# A nanobody against bacterial hypoxanthine phosphoribosyltransferase

A surface that mixes greasy patches with charges of both signs is a difficult one to complement, because a side chain that suits one neighbor may clash with the next. This site on bacterial hypoxanthine phosphoribosyltransferase, a purine salvage enzyme, posed that problem across helices, a strand and a stretch of loop.

Target sequence: MTGFDFATEVISAEDLASRVAELGAAISEDYRGRDPVFVVVLKGSFPFAADLVRHVDFPAEVDFMLLNRFGEGGRVGIAMDLSVPVFDRDVIIVEDVIDTGLTLKVLLRMMRDRGAASVATVALFDKIRRRIADVAIDYRGFEVGDEYLVGYGLDWKGLYRNLPSVWAFLDHDAFVHDPGILADALWG

Starting nanobody: QVQLQESGGGLEQAGDSLRLSCAASGLTIRFYVMGWFRQAPGKEREFVAYISAGDGSTYYTNSVKGRFTISRDNAKNTVYLQMNSLKPEDTAVYYCARDYVSRRLESEENYGYWGQGTQVTVSS

All structures and outcomes here were computed, and none was confirmed by experiment. Residues are numbered sequentially along each chain, without an antibody numbering scheme. Each step made replacements in the running best and was compared with it.

## The binding loops around target Glu143 and Arg19

In the first step, lysine in place of Gly54 and aspartate in place of Tyr100 were evaluated together, and the predicted effect on binding was strongly unfavorable. Gly54, in the binder's CDR2, had made a backbone hydrogen bond to target Glu143. Tyr100, in CDR3, had bonded through its backbone to target Arg19 and rested against Glu22. The variant had no reliable modelled placement, so the cause was uncertain, though an aspartate beside that glutamate may have been repelled.

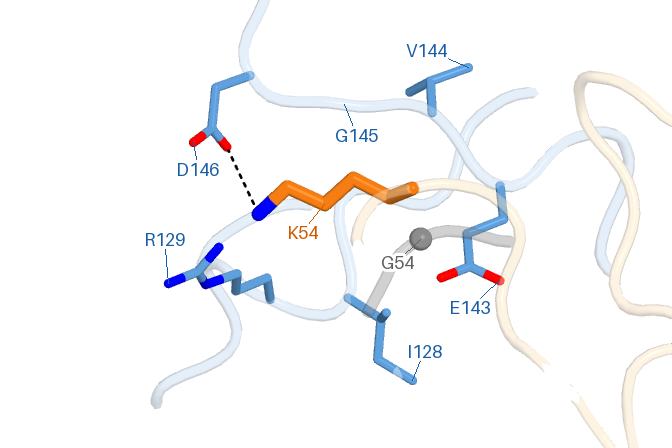
Lysine in place of Gly54 near target Glu143, Val144 and Gly145, with the old side chain gray, the new one orange and target residues blue. Dashes in these pictures mark polar contacts in a single prediction; the text follows the consensus of the predictions, so the two can differ.

For arginine in place of Val33 with lysine in place of Ser52, the computation gave much weaker binding. The original residues had only grazed target Glu143, with Val33 also brushing Arg140. Positive charges might seem suited to the glutamate, but no dependable complex emerged, perhaps because the long side chains lacked room.

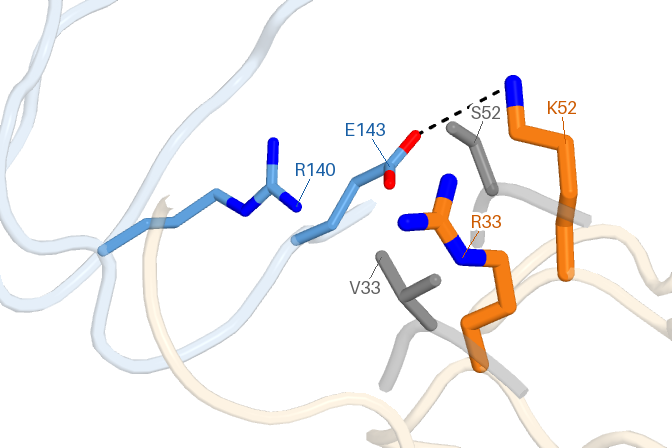
Arginine in place of Val33 and lysine in place of Ser52, with target Arg140 and Glu143.

Carrying isoleucine in place of Val33 and alanine in place of Gly54, the binder was predicted to bind better than the running best. Ile33 now lay against target Glu143, and Ala54 added its own packing there while keeping the backbone hydrogen bond. Each replacement added a single carbon, which plausibly filled space around the glutamate. Their separate shares were unknown, and both were carried forward.

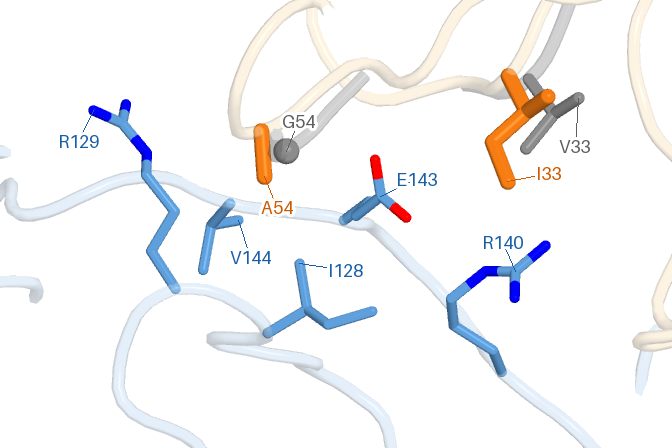
Isoleucine in place of Val33 and alanine in place of Gly54, with target Arg140, Glu143 and Val144.

## CDR1 and CDR3 on either side of target Phe142

Leucine in place of Phe31 was assessed with phenylalanine in place of Ile33, and the predicted effect was neutral. Leu31 kept target Ile11 and Phe142 as neighbors and added Asp15, but gave up Val10, Val144 and a backbone bond with Glu143. Phe33 reached target Arg140 as well as Glu143. Binder Thr28 and Arg30 gained hydrogen bonds, while Ser52 lost its bond to target Glu143. Gains and losses apparently balanced, and the pair was not kept.

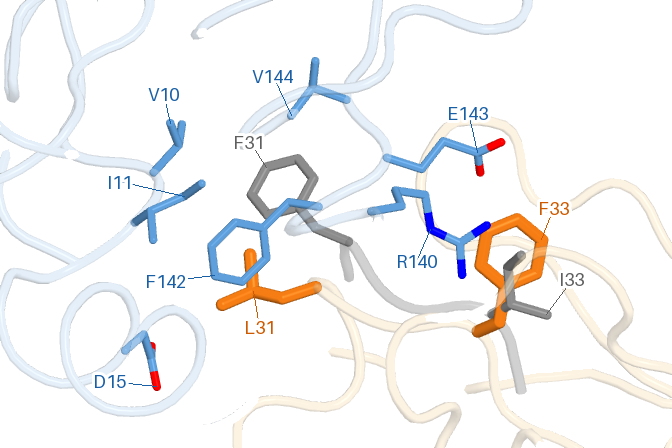
Leucine in place of Phe31 and phenylalanine in place of Ile33, with target Ile11, Asp15, Arg140, Phe142 and Glu143.

Much weaker binding was computed for aspartate in place of Tyr32 with glutamate in place of Val101. Tyr32 had covered target Arg19 and Phe142, and Val101 had leaned on target Tyr139. The variant could not be positioned with confidence. Putting charges where uncharged side chains had met aromatic rings was a likely cause.

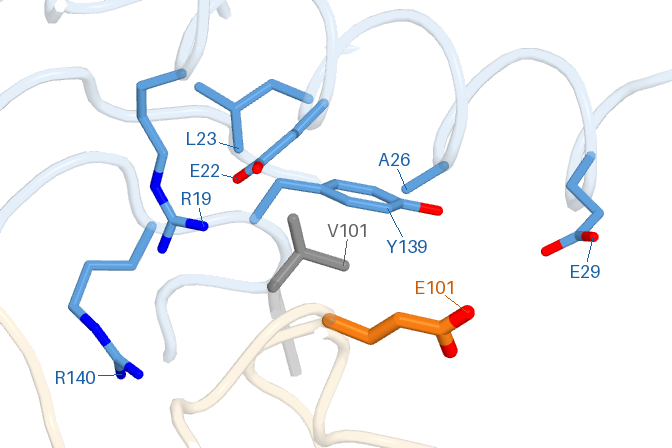
Glutamate in place of Val101, laid onto the earlier design's pose, near target Leu23, Ala26 and Tyr139.

With only leucine in place of Phe31, the binder was expected to bind better than the running best. Leu31 again settled against target Ile11, Asp15 and Phe142. Binder Arg30 gained a hydrogen bond to the backbone of target Val10, and Ala54 reached target Val144, although Ala53 stopped packing against Glu143. The smaller hydrophobic side chain may have let the loops seat more closely, and Phe33 had probably cancelled this benefit earlier. Leu31 was kept.

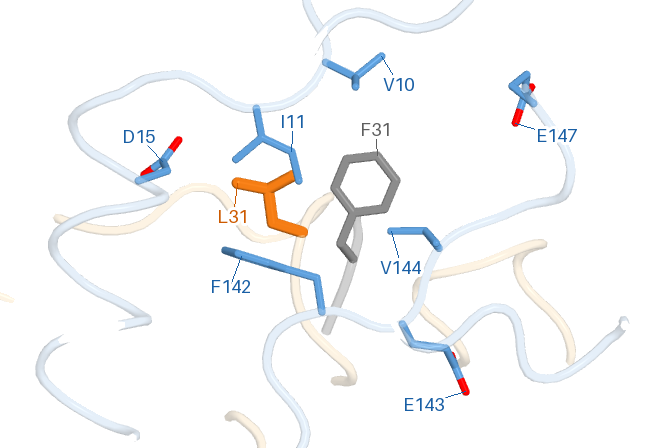
Leucine in place of Phe31, with target Val10, Ile11, Asp15 and Phe142.

The step with glutamate in place of Asp99 and glycine in place of Ser102 received a favorable prediction. Asp99 had formed a salt bridge with target Arg19, whereas the longer Glu99 paired with Arg140. Gly102 lost the backbone bond that serine had made to that arginine, and binder Val101 gained contact with target Ala26. Extra reach and flexibility may together have improved the fit of CDR3. Both replacements entered the running best.

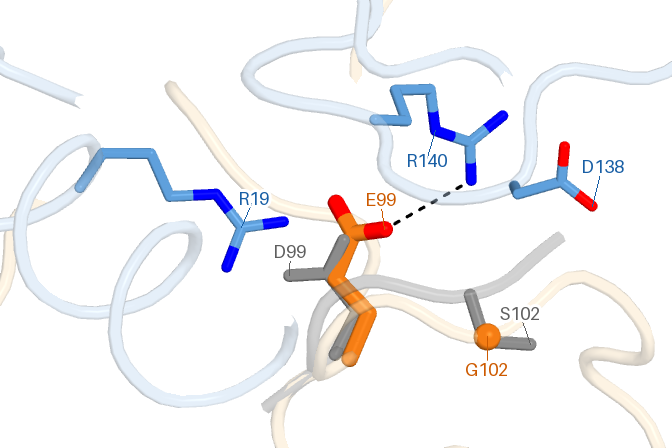
Glutamate in place of Asp99 and glycine in place of Ser102, with target Arg19, Asp138 and Arg140.

## The nonpolar contacts of the three loops

Phenylalanine in place of Ala54, combined with glutamate in place of Val101, gave far weaker computed binding. Phe54 lay against target Val144 and Gly145 but lost its hold on Glu143, as did binder Ile33 and the Ala53 backbone. Val101 had occupied a hydrophobic patch of target Leu23, Ala26 and Tyr139, while Glu101 left it and sat near the like charge of target Asp30. Either replacement could have accounted for the loss.

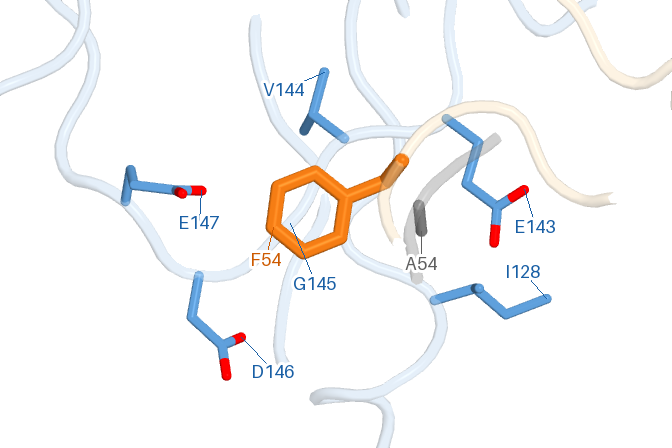
Phenylalanine in place of Ala54, with target Glu143, Val144 and Gly145.

Carrying isoleucine in place of Leu31 and valine in place of Tyr100, the binder was predicted to bind much worse than the running best. Ile31 touched the same target residues as leucine, but nearby Thr28 lost its hydrogen bond to target Asp15. Val100 retained the backbone bond to target Arg19 without reaching Ala26 as the tyrosine had. Lost helix coverage or altered CDR1 shape may have outweighed a new salt bridge from Glu99 to target Arg19.

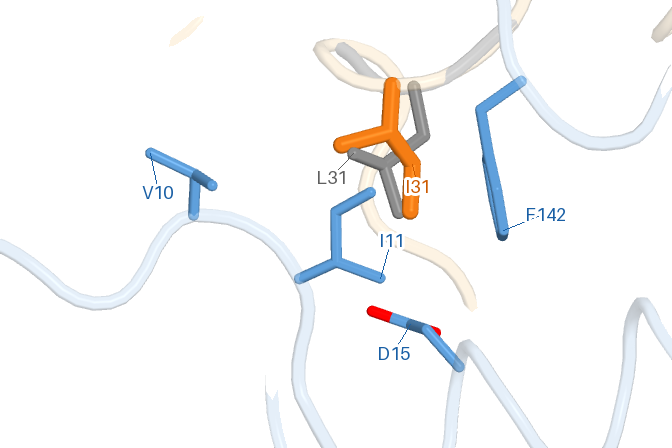
Isoleucine in place of Leu31, with target Ile11, Asp15 and Phe142.

## CDR2 and its neighbors at target Arg129 and Glu143

Proline in place of Ala54 was evaluated alone, and the predicted effect was unfavorable. Proline still packed against target Glu143 and Val144, but the backbone hydrogen bonds from binder positions 53 and 54 to Glu143 disappeared. Proline has no amide hydrogen to donate and restricts the preceding residue, which could explain these losses.

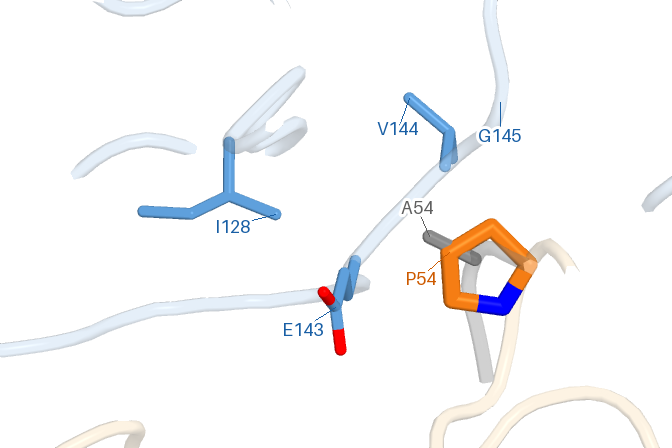
Proline in place of Ala54, with target Ile128, Glu143 and Val144.

Tighter binding was computed for aspartate in place of Gly56 with asparagine in place of Arg104. Neither position touched the target consistently, before or after, and the only added contact was binder Tyr100 against target Glu22. The contacts did not really explain the gain, which might have reflected loop shape or overall charge. Both replacements were carried forward.

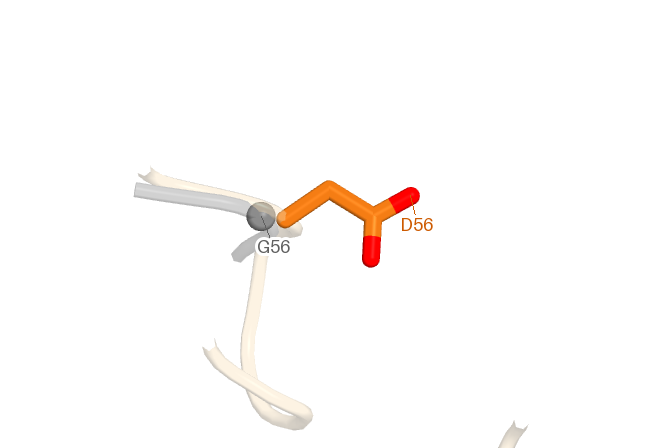
Aspartate in place of Gly56, with no target residue close enough to be drawn.

When this updated binder carried proline in place of Ala54, it was expected to bind far worse than the running best. The same backbone bonds to target Glu143 vanished, and a new salt bridge between binder Arg103 and target Asp138 did not compensate. The repeat supported the inference that this turn needed a backbone hydrogen-bond donor.

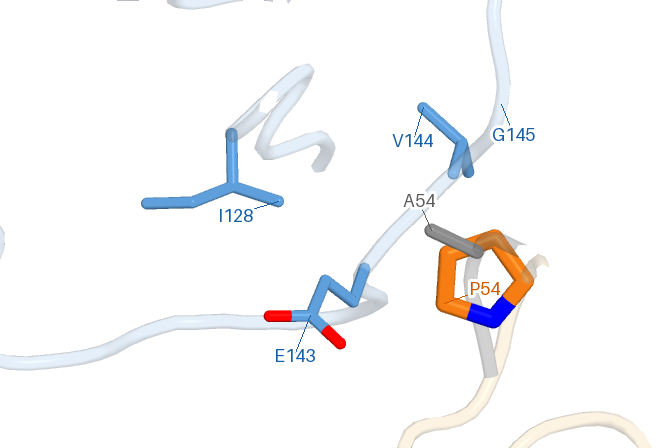
Proline in place of Ala54 in the updated binder, with target Glu143, Val144 and Gly145.

For glutamate in place of Ile33 with glutamine in place of Asp55, the prediction was strongly unfavorable. Glu33 formed a salt bridge with target Arg140 but brought a negative charge close to Glu143. Gln55 exchanged the aspartate's salt bridge with target Arg129 for packing and a hydrogen bond to Glu143. Binder Ser52, Ala53 and Ala54 all lost their bonds to that glutamate, suggesting that the new contacts came at the expense of a better network.

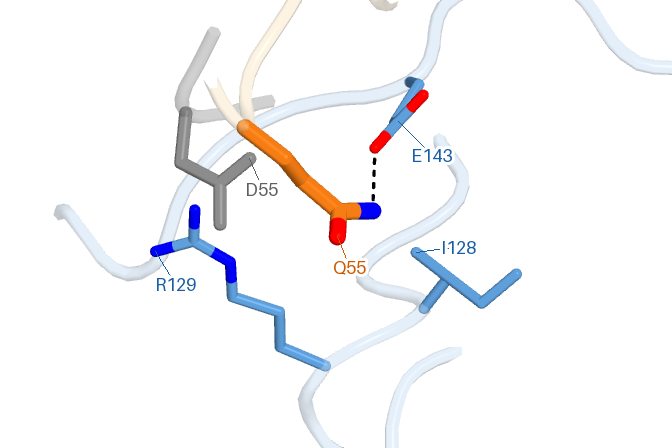
Glutamine in place of Asp55, with target Ile128, Arg129 and Glu143.

Computed binding was much weaker with threonine in place of Ser52 and threonine in place of Gly102. Ser52 had hydrogen-bonded to target Arg129 and Glu143, whereas Thr52 only skimmed the glutamate despite retaining a hydroxyl. Thr102, like glycine, made little contact. Binder Val101 gained interactions, but Tyr100 left target Glu22 and Arg103 left Ala136. Branched side chains may have distorted either loop.

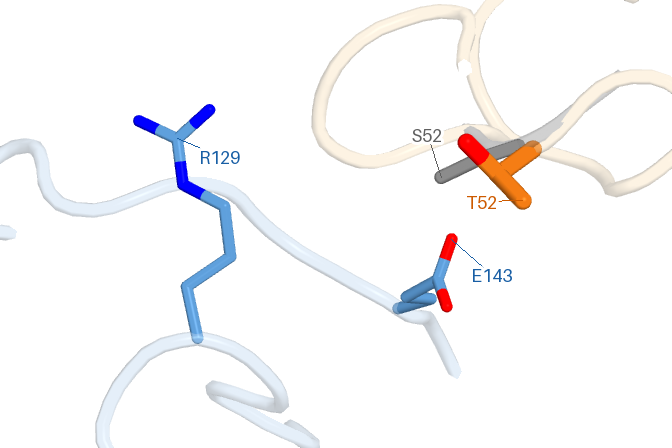
Threonine in place of Ser52, with target Arg129 and Glu143.

Carrying proline in place of Ile33 and asparagine in place of Ser52, the binder was predicted to bind far worse than the running best. Pro33 no longer packed against target Glu143, and Asn52 did not reproduce the serine's hydrogen bonds. Binder Ala53 and Ala54 lost their backbone bonds to Glu143, Asp55 came near its like charge, and Glu99 switched from target Arg140 to Arg19. The arrangement around Glu143 seemed to have come apart, though neither replacement was isolated.

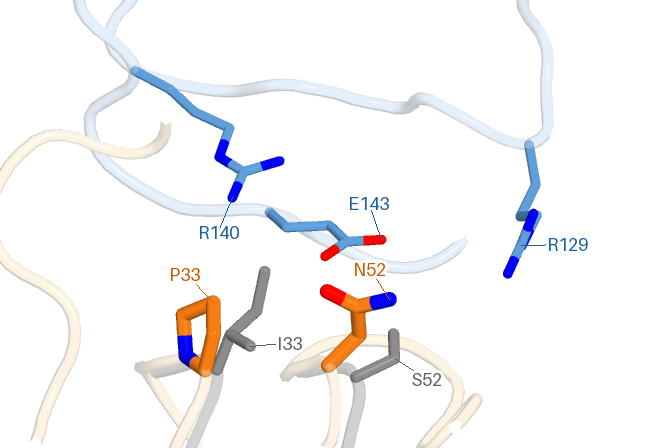
Proline in place of Ile33 and asparagine in place of Ser52, with target Arg129, Arg140 and Glu143.

## What the target favored

The best design overall contained Leu31, Ile33, Ala54, Asp56, Glu99, Gly102 and Asn104. It had a confidently modelled interface and was predicted to bind far better than the starting nanobody.

Best design: QVQLQESGGGLEQAGDSLRLSCAASGLTIRLYIMGWFRQAPGKEREFVAYISAADDSTYYTNSVKGRFTISRDNAKNTVYLQMNSLKPEDTAVYYCAREYVGRNLESEENYGYWGQGTQVTVSS

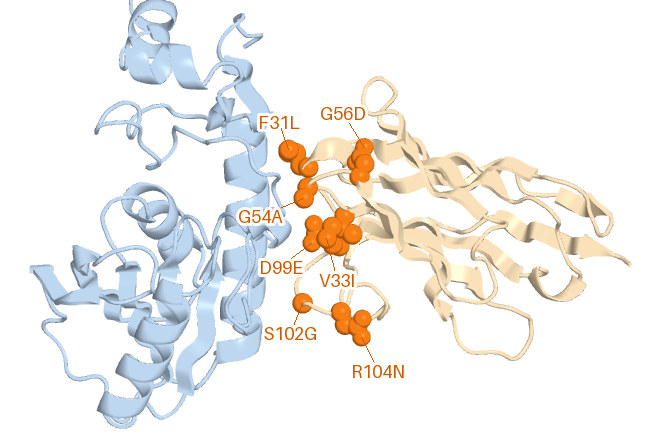
The whole final complex, with the target pale blue, the binder pale orange and side chains that differ from the start as orange spheres.

The predictions favored a close fit around target Glu143, with isoleucine at binder position 33, serine at 52 and small residues able to make backbone hydrogen bonds at 53 and 54. Acidic Asp55 and Glu99 paired with target Arg129 and Arg140, respectively. The target's Ile11 and Phe142 suited leucine at binder position 31, with Tyr32 alongside, while its helix around Glu22 and Ala26 was covered by binder Tyr100 and Val101.

Proline at binder position 54 was the clearest thing to avoid. The other warnings came from paired replacements and were less certain: larger residues at 52, long or bulky ones at 54, charges at 33, and acids at 32, 100 or 101. Overall, the predictions favored modest changes in size that preserved the hydrogen bonds around target Glu143.